# Reading a nanobody interface on a bacterial HEPN domain protein

The surface this binder covers is mostly helix, with a little loop at either end of the target chain, and it mixes greasy, polar and charged side chains. The target is a bacterial HEPN domain-containing protein, and the binder is a nanobody (VHH). Every structure and binding outcome here comes from computation rather than experiment.

Target sequence: MNEQLQKYARDTLKVGLAKLPEGHQMIFKRMYSHNNLELPMNDVVDSIECEKLDWAMEQVQRSLGKLR

Starting nanobody: EVQLVESGGGLVQPGGSLRLSCAASGRTITIYNSAWFRQAPGQEREFVAGIFLAGDRTLYADSVRGRFTNSRDNSKNTLYLQMNSLRAEDTAVYYCAAFIRTYGSGGYYRSSRYYWGQGTLVTVSS

Modelled complex:
């Protein structure tokens, strides 16, 4: 995944996470923050390894679909 | 295999309009989100417009807001970018990208990933 696509993916995650209930946001943070629960969500998203971005995107997109 | 194919680029005068298309091929697929990017000579690719959910809010880069309209036809798995009031600075290769979930022959989840199109050239020149 090239650098511009990574940036778009991370930006999409940030927007999508902000639309989810706080409980879902905390679950996401617990999964990706490496126990740094004090980090702002945007920093957590920026720290996700490139190879994990597709799965993170799938999780957030699926959660957003359930709110509908 | 999933492929994205852009079309509709060409040469246009300043102030003119073009409509770009991006067709997604593949049997059973779900397009979660999609975006248009562009790359001018000597520049990095930049975000132009994106849809996060099917038929949901479109985000635009500030440089194109009010001039470009992003849309999607789910029945054709096709993404569109209507470009109006074109300027010389809009000259670039335009790429579509989409996050697509695919399914195996039994209808089970196979993968979700981004796909790029090969690009279509837009030249705005008098």
């Amino acid at each position: 995944m090239n650098e511009q696509l990574q940036k778009y993916a991370r930006d999409t995650l940030k927007v999508g996470l902000a639309k989810l209930p706080e409980g879902h946001q905390m679950i996401f943070k617990r999964m990706y923050s490496h126990n740094n629960l004090e980090l702002p969500m945007n920093d957590v998203v920026d720290s996700i390894e490139c190879e994990k971005l597709d799965w993170a995107m799938e999780q957030v997109q699926r959660s957003l679909g359930k709110l509908r | 295999e999933v492929q994205l194919v852009e079309s509709g680029g060409g040469l246009v005068q300043p102030g003119g309009s073009l409509r770009l298309s991006c067709a997604a091929s593949g049997r059973t697929i779900t397009i979660y989100n999609s975006a248009w990017f562009r790359q001018a000579p000597g520049q990095e690719r930049e975000f132009v417009a994106g849809i996060f959910l099917a038929g949901d809010r479109t985000l635009y880069a500030d440089s194109v807001r009010g001039r470009f309209t992003n849309s999607r036809d789910n029945s054709k798995n096709t993404l569109y970018l209507q470009m109006n009031s074109l300027r010389a600075e809009d000259t670039a290769v335009y790429y579509c990208a989409a996050f697509i979930r695919t399914y195996g022959s039994g209808g089970y989840y196979r993968s979700s990933r981004y796909y790029w199109g090969q690009g279509t050239l837009v030249t705005v020149s008098s």

Residues are numbered sequentially along each chain, without an antibody numbering scheme. Every swap is in the nanobody, and each design is built on the current lead and compared with it. The first lead is the starting nanobody, which cannot be placed on the target with confidence.

## Across the three CDR loops

Design 1 makes Gly50→Val and Leu53→Trp in CDR2, where neither original residue has a known contact. In what direction, if any, would these swaps move binding?

Prediction: Downward. Both add hydrophobic bulk, which generally pays only where there is room for it. The binder's position stays uncertain, so no contact explains the drop.

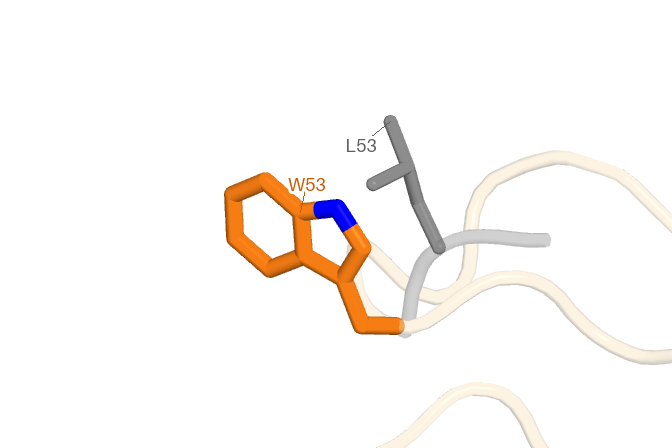
Leu53→Trp, with the old binder laid onto the new pose and the old side chain gray, the new one orange and no target residue (blue in close-ups) near enough to draw. Only one of the repeated predictions is pictured each time, with dashes for its possible hydrogen bonds; the text goes by what most predictions agree on, which may be fewer bonds.

Design 2 pairs Asp56→Pro in CDR2 with Ser112→Lys in CDR3, replacing residues with no established partners. What happens to complex formation?

Prediction: It is disfavoured. Proline restricts the backbone, and together the swaps make the binder more positive, but no dependable pose shows whether either change matters.

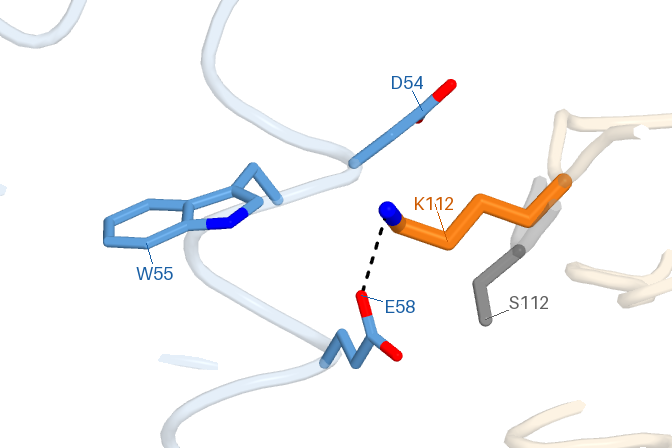
Ser112→Lys with target Asp54, Trp55 and Glu58.

Design 3 carries Asn33→Val in CDR1 and Arg101→His in CDR3, again at sites whose contacts are unknown. Would it bind less well than the current lead?

Prediction: Yes, less well. It gives up a hydrogen-bonding amide and a long, positively charged side chain. With the docking unresolved, neither loss can be tied to the target.

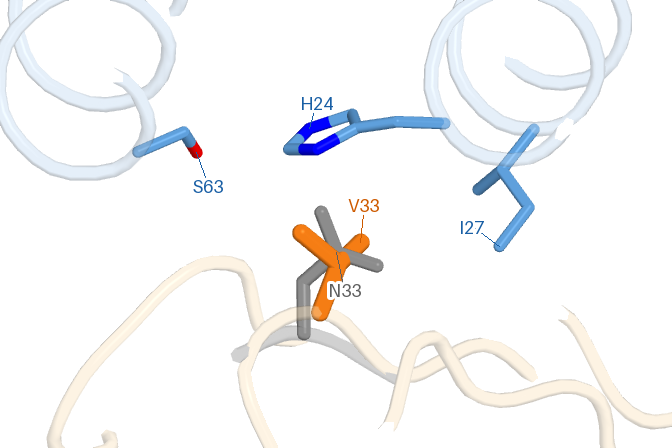
Asn33→Val with target His24, Ile27 and Ser63, the old binder laid onto the new pose.

Design 4 changes two aromatics with no assigned contacts, through Tyr32→His in CDR1 and Phe52→Leu in CDR2. Does binding go down?

Prediction: Yes, it goes down. Both replacements are smaller and might offer less surface to bury, though the model is too uncertain to confirm this.

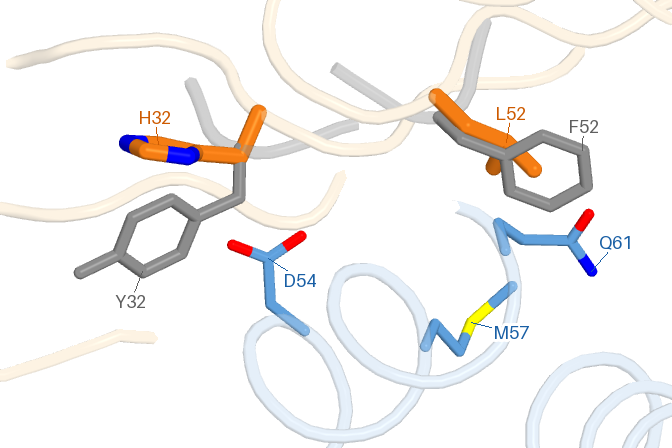
Phe52→Leu and Tyr32→His with target Asp54, Met57 and Gln61, the old binder laid onto the new pose.

Design 5 combines Leu59→Phe in CDR2 with Tyr114→Val in CDR3. What the old side chains touch is unknown. Is the effect on affinity positive, negative or null?

Prediction: Negative. One loop gains a ring and the other loses one, and no reliable interface emerges to explain the result.

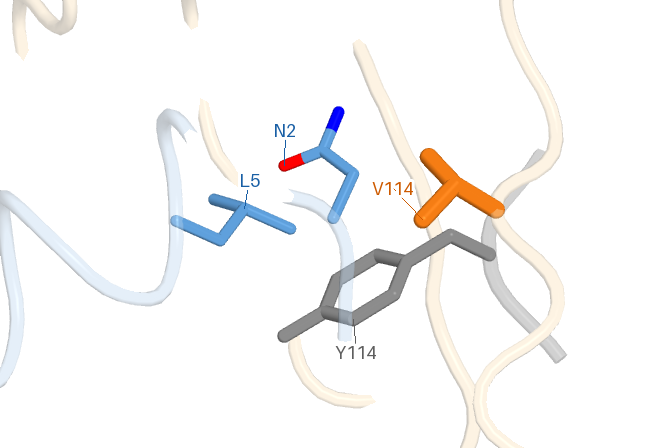
Tyr114→Val with target Asn2 and Leu5, the old binder laid onto the new pose.

Design 6 replaces two hydrophobic residues with no known partners, using Leu53→Lys in CDR2 and Phe99→Asn in CDR3. Does this leave binding unchanged?

Prediction: No, binding goes down. Polar side chains cost more to bury than greasy ones, which could contribute, but the binder still has no settled position.

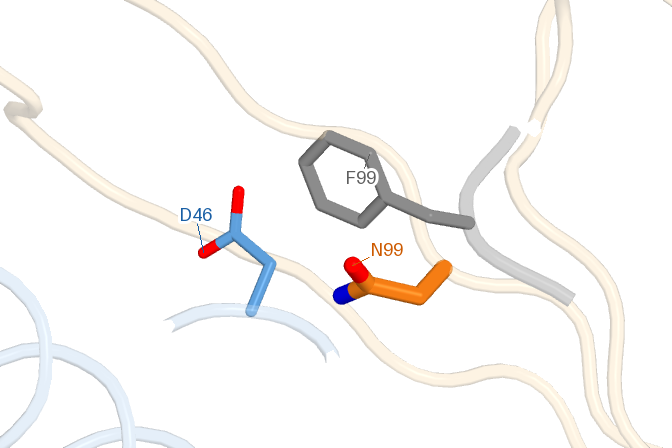
Phe99→Asn with target Asp46, the old binder laid onto the new pose.

## CDR3, alone and with CDR2

Design 7 makes Asp56→Ala in CDR2 and Tyr114→Trp in CDR3, neither with a defined contact beforehand. Which way, if at all, would binding move?

Prediction: Downward, and the pose remains doubtful. A larger residue at position 114 has now appeared in a losing pair, as has a smaller one, although the accompanying swaps could be responsible.

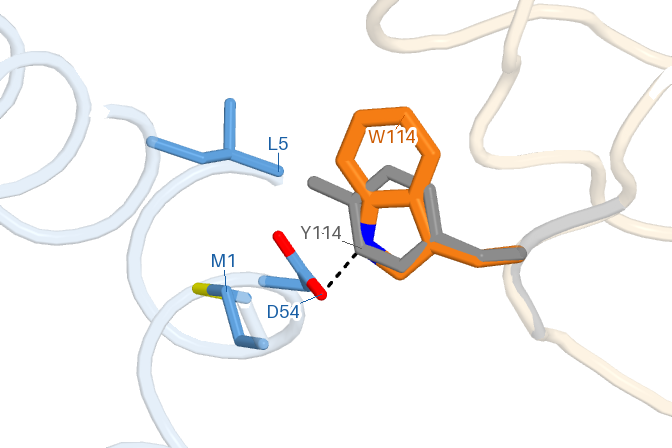
Tyr114→Trp with target Met1, Leu5 and Asp54, the old binder laid onto the new pose.

Design 8 stays within CDR3, with Ser112→Tyr and Tyr114→Arg. Neither old residue has an identified partner. How does complex formation respond?

Prediction: It is disfavoured. The loop keeps a tyrosine, shifted along the chain, and gains a positive charge. There are no trustworthy contacts to account for the decline.

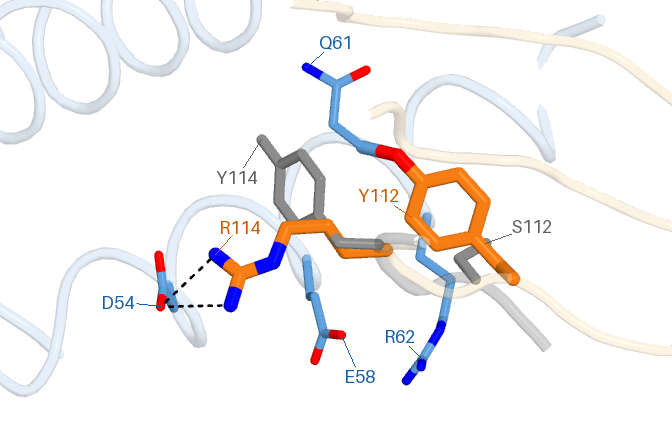
Tyr114→Arg and Ser112→Tyr with target Asp54, Glu58, Gln61 and Arg62, the old binder laid onto the new pose.

Design 9 joins Leu53→Phe in CDR2 to Tyr109→Asn in CDR3, both at sites with undetermined contacts. Would it bind less well than the current lead?

Prediction: Yes, less well. Asparagine can hydrogen-bond as tyrosine does but lacks its broad ring. The complex is too poorly defined to blame either swap.

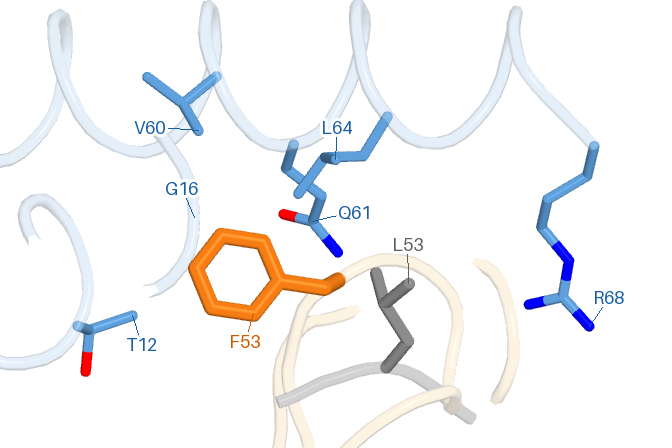
Leu53→Phe with target Thr12, Gln61, Leu64 and Arg68 among the residues drawn.

Design 10 makes Phe99→Gly and Arg113→Phe in CDR3, where the lead offers no firm contacts. Does binding fall?

Prediction: Yes, it falls, again without a credible docking. Both designs that remove Phe99 have lost ground, which hints that its ring is useful, though each carried another swap.

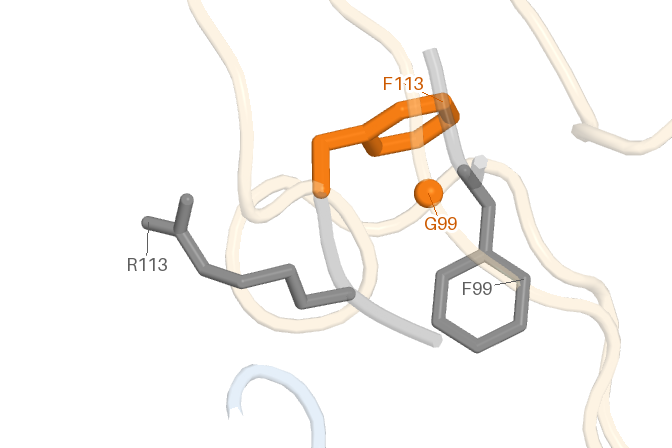
Phe99→Gly and Arg113→Phe, the old binder laid onto the new pose, with no target residue near enough to draw.

Design 11 couples Asp56→Gly in CDR2 with Ser112→Asn in CDR3. The original residues have no known partners. Is the effect on affinity positive, negative or null?

Prediction: Negative. Glycine removes a charge and loosens the backbone, while asparagine is a larger polar group than serine. The unresolved interface leaves the cause open.

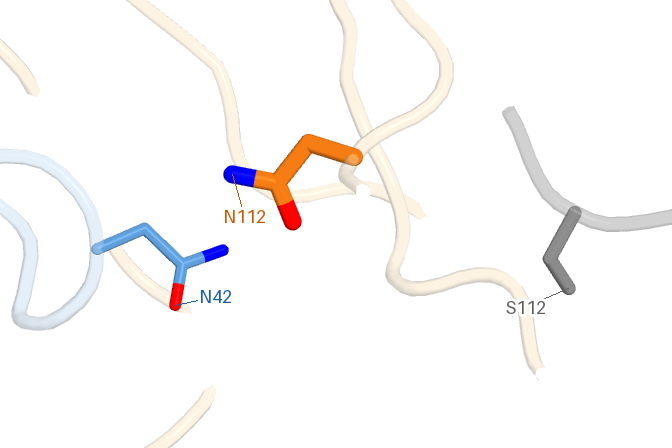
Ser112→Asn with target Asn42, the old binder laid onto the new pose.

## CDR1 and its neighbouring loops

Design 12 alters adjacent CDR1 residues with no assigned contacts, through Asn33→Ser and Ser34→Thr. Is binding unchanged?

Prediction: No, it goes down. Both positions stay small and polar, although threonine adds a branch beside the backbone. No dependable pose shows why this fares worse.

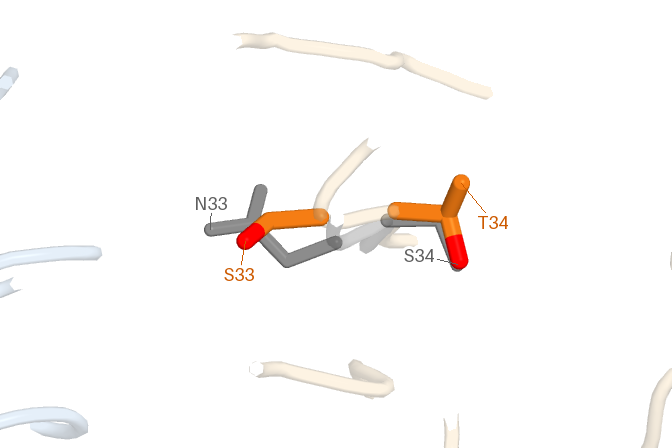
Asn33→Ser and Ser34→Thr, the old binder laid onto the new pose, with no target residue near enough to draw.

Design 13 makes Leu53→Asp in CDR2 and Tyr109→Trp in CDR3. What the old pair touches is undetermined. In what direction, if any, would binding move?

Prediction: Downward, with the placement still uncertain. Aromatic, positive and negative replacements for Leu53 have all appeared in losing pairs, so no single chemical explanation stands out.

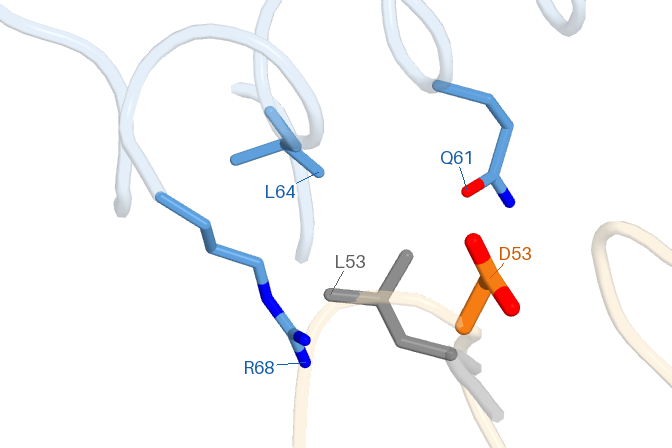
Leu53→Asp with target Gln61, Leu64 and Arg68.

Design 14 brings together Tyr32→Arg in CDR1 and Asp56→Gln in CDR2, neither site having a known contact. What is the outcome for complex formation?

Prediction: It is essentially unaffected. The binder becomes more positive but is still not reliably placed. The swaps may each matter little or may cancel, and the starting nanobody remains the current lead.

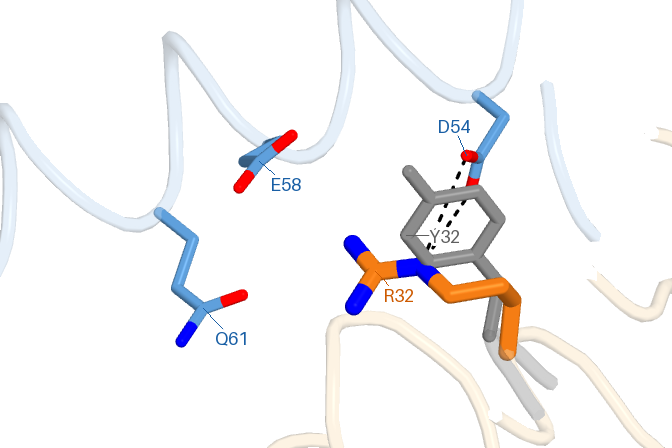
Tyr32→Arg with target Asp54, Glu58 and Gln61, the old binder laid onto the new pose.

Design 15 puts Ser112→Phe and Arg113→Tyr side by side in CDR3, replacing residues with no established partners. Would it bind less well than the current lead?

Prediction: Yes, less well, and no clear pose appears. Every design that changes Ser112 has declined, each time with a larger residue there and a second swap that clouds the cause.

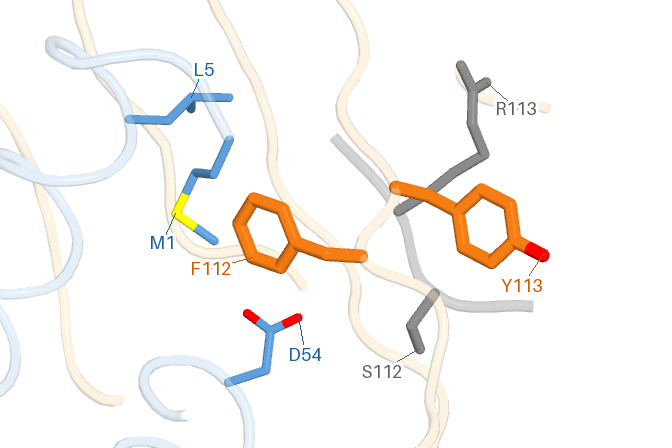
Ser112→Phe and Arg113→Tyr with target Met1, Leu5 and Asp54, the old binder laid onto the new pose.

Design 16 combines Ser34→Ala in CDR1 with Gly55→Ile in CDR2. Neither old residue has a defined contact. Does binding go down?

Prediction: No, it goes up, and the binder now has a credible position. Ala34 forms a backbone hydrogen bond with target Tyr8, while Ile55 only grazes target Val15, Lys19 and Arg68. Alanine's side chain does not make that bond, so any benefit from it is probably indirect, and isoleucine may steady the loop while adding greasy surface. The two share the credit and both carry forward into the new lead.

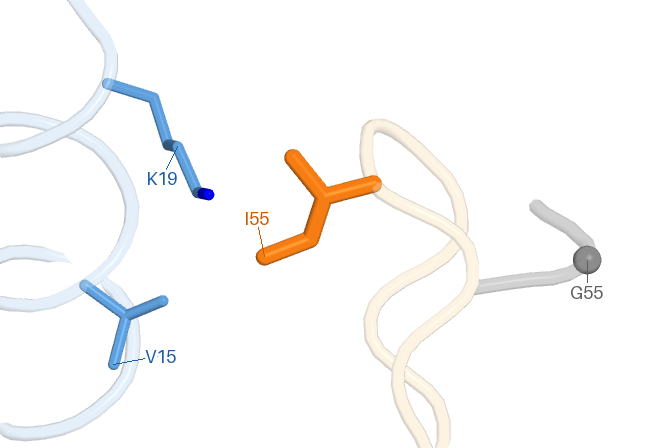
Gly55→Ile with target Val15 and Lys19, the old binder laid onto the new pose.

## CDR3 positions 109 and 110, paired with other loops

Design 17 makes Phe52→Ser in CDR2 and Tyr109→Ile in CDR3. In the current lead, Phe52 lies against target Thr12, Val15, Gly16, Gln61 and Leu64, and Tyr109 rests on target Trp55 and Glu58. Is the effect on affinity positive, negative or null?

Prediction: Strongly negative, and the pose becomes unreliable again. Serine is much shorter than phenylalanine, and isoleucine lacks a flat face to lay against tryptophan. Weakening two contact sites at once is a plausible cause, but their shares cannot be separated. The lead stays as it was.

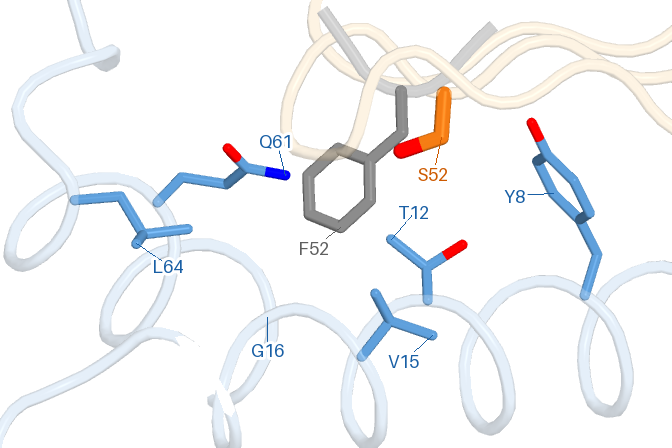
Phe52→Ser with target Thr12, Val15, Gln61 and Leu64 among the residues drawn.

Design 18 makes Phe52→Gln in CDR2 and Arg110→Tyr in CDR3. Phe52 occupies the same patch around target Thr12, while Arg110 has no lasting contact with the target. Does this leave binding unchanged?

Prediction: No, binding goes up by a large margin. Gln52 both leans on target Thr12 and hydrogen-bonds to it, whereas Tyr110 still has no consistent partner. Elsewhere, binder Asn33 now meets target Thr12, binder Ile51 gains a backbone hydrogen bond with target Tyr8, and binder Ile55 settles against target Lys19.

Glutamine may suit this site because it has more reach than serine and can pair with the threonine hydroxyl, as phenylalanine and leucine cannot. Tyr110 could also help indirectly, so neither swap takes sole credit. Both are kept in the new lead.

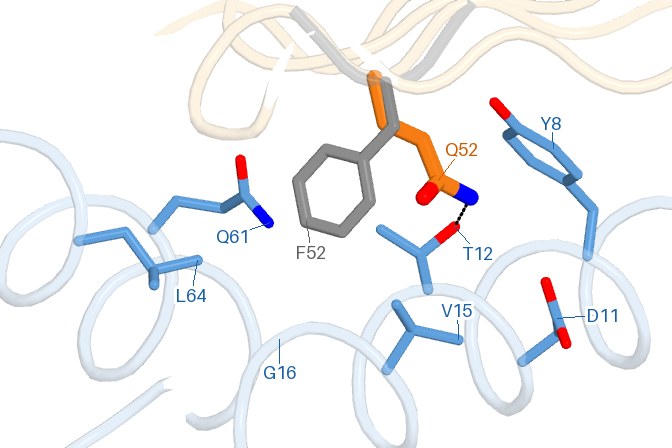
Phe52→Gln with target Tyr8, Thr12, Val15 and Gln61 among the residues drawn.

Design 19 pairs Ala35→Val in CDR1 with Tyr109→Met in CDR3. Ala35 sits against target Tyr8, and Tyr109 against target Trp55 and Glu58. Which way, if at all, would binding move?

Prediction: Sharply downward, leaving no dependable pose, so neither swap is kept. Valine may crowd target Tyr8, and flexible methionine may be a poor substitute for a ring. Asparagine, tryptophan, isoleucine and methionine at position 109 have all appeared in losing pairs, suggesting a preference for tyrosine itself, though none was tried alone.

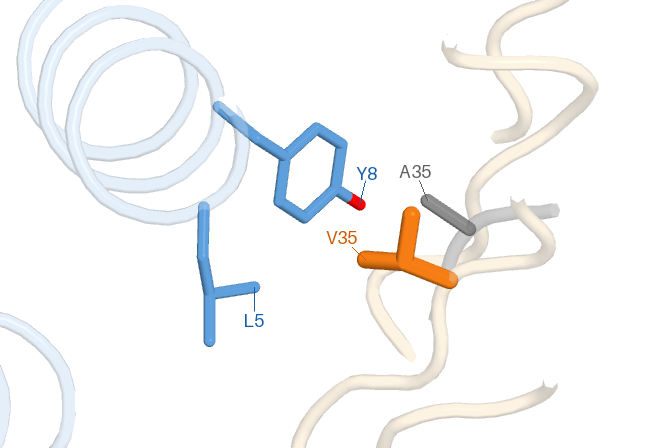
Ala35→Val with target Leu5 and Tyr8.

## The interface as a whole

The best design overall is design 18, carrying Ser34→Ala, Phe52→Gln, Gly55→Ile and Arg110→Tyr. It is predicted to bind far better than the start, and its interface is modelled with confidence.

Final nanobody: EVQLVESGGGLVQPGGSLRLSCAASGRTITIYNAAWFRQAPGQEREFVAGIQLAIDRTLYADSVRGRFTNSRDNSKNTLYLQMNSLRAEDTAVYYCAAFIRTYGSGGYYYSSRYYWGQGTLVTVSS

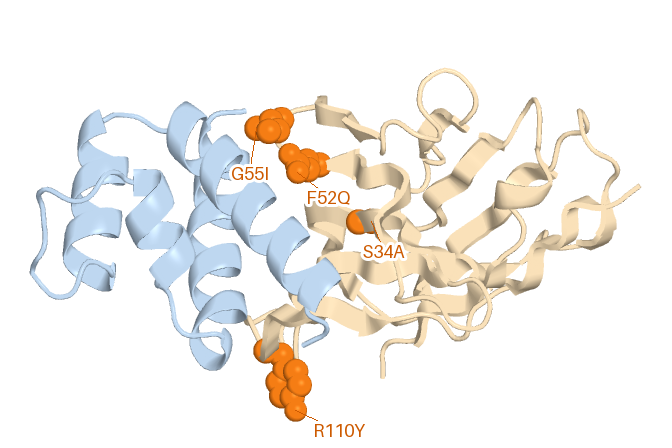
The final complex, with the target pale blue, the binder pale orange and the side chains that differ from the start as orange spheres.

The predictions favour a binder that surrounds target Tyr8, with backbone hydrogen bonds from Ala34 and Ile51 and close packing from small Ala35, Leu59 and framework Phe47. Nearby, target Leu5 is covered by the hydrophobic side chains of binder Phe37, Ala97, Tyr114 and Trp116.

At target Thr12, they favour a polar side chain with some reach, Gln52, supported by binder Asn33. Binder Ile55 supplies an aliphatic surface for target Val15, Lys19 and Leu64, and binder Arg57 forms a salt bridge with target Asp11.

Along the target's stretch from Asp54 to Gln61, the modelled interface relies on the rings of binder Phe99, Tyr109 and Tyr32. Target Glu58 takes a hydrogen bond from binder Ser112 and a salt bridge from binder Arg101, although that arginine also lies near the like charge of target Arg62.

The predictions argue against replacing Tyr109, enlarging Ala35 or shrinking position 52 to serine. More tentatively, they discourage replacing Leu53, Phe99 or Tyr114, or adding bulk at Ser112. All of these preferences come from paired swaps, so they are firmer for the combinations than for any single residue.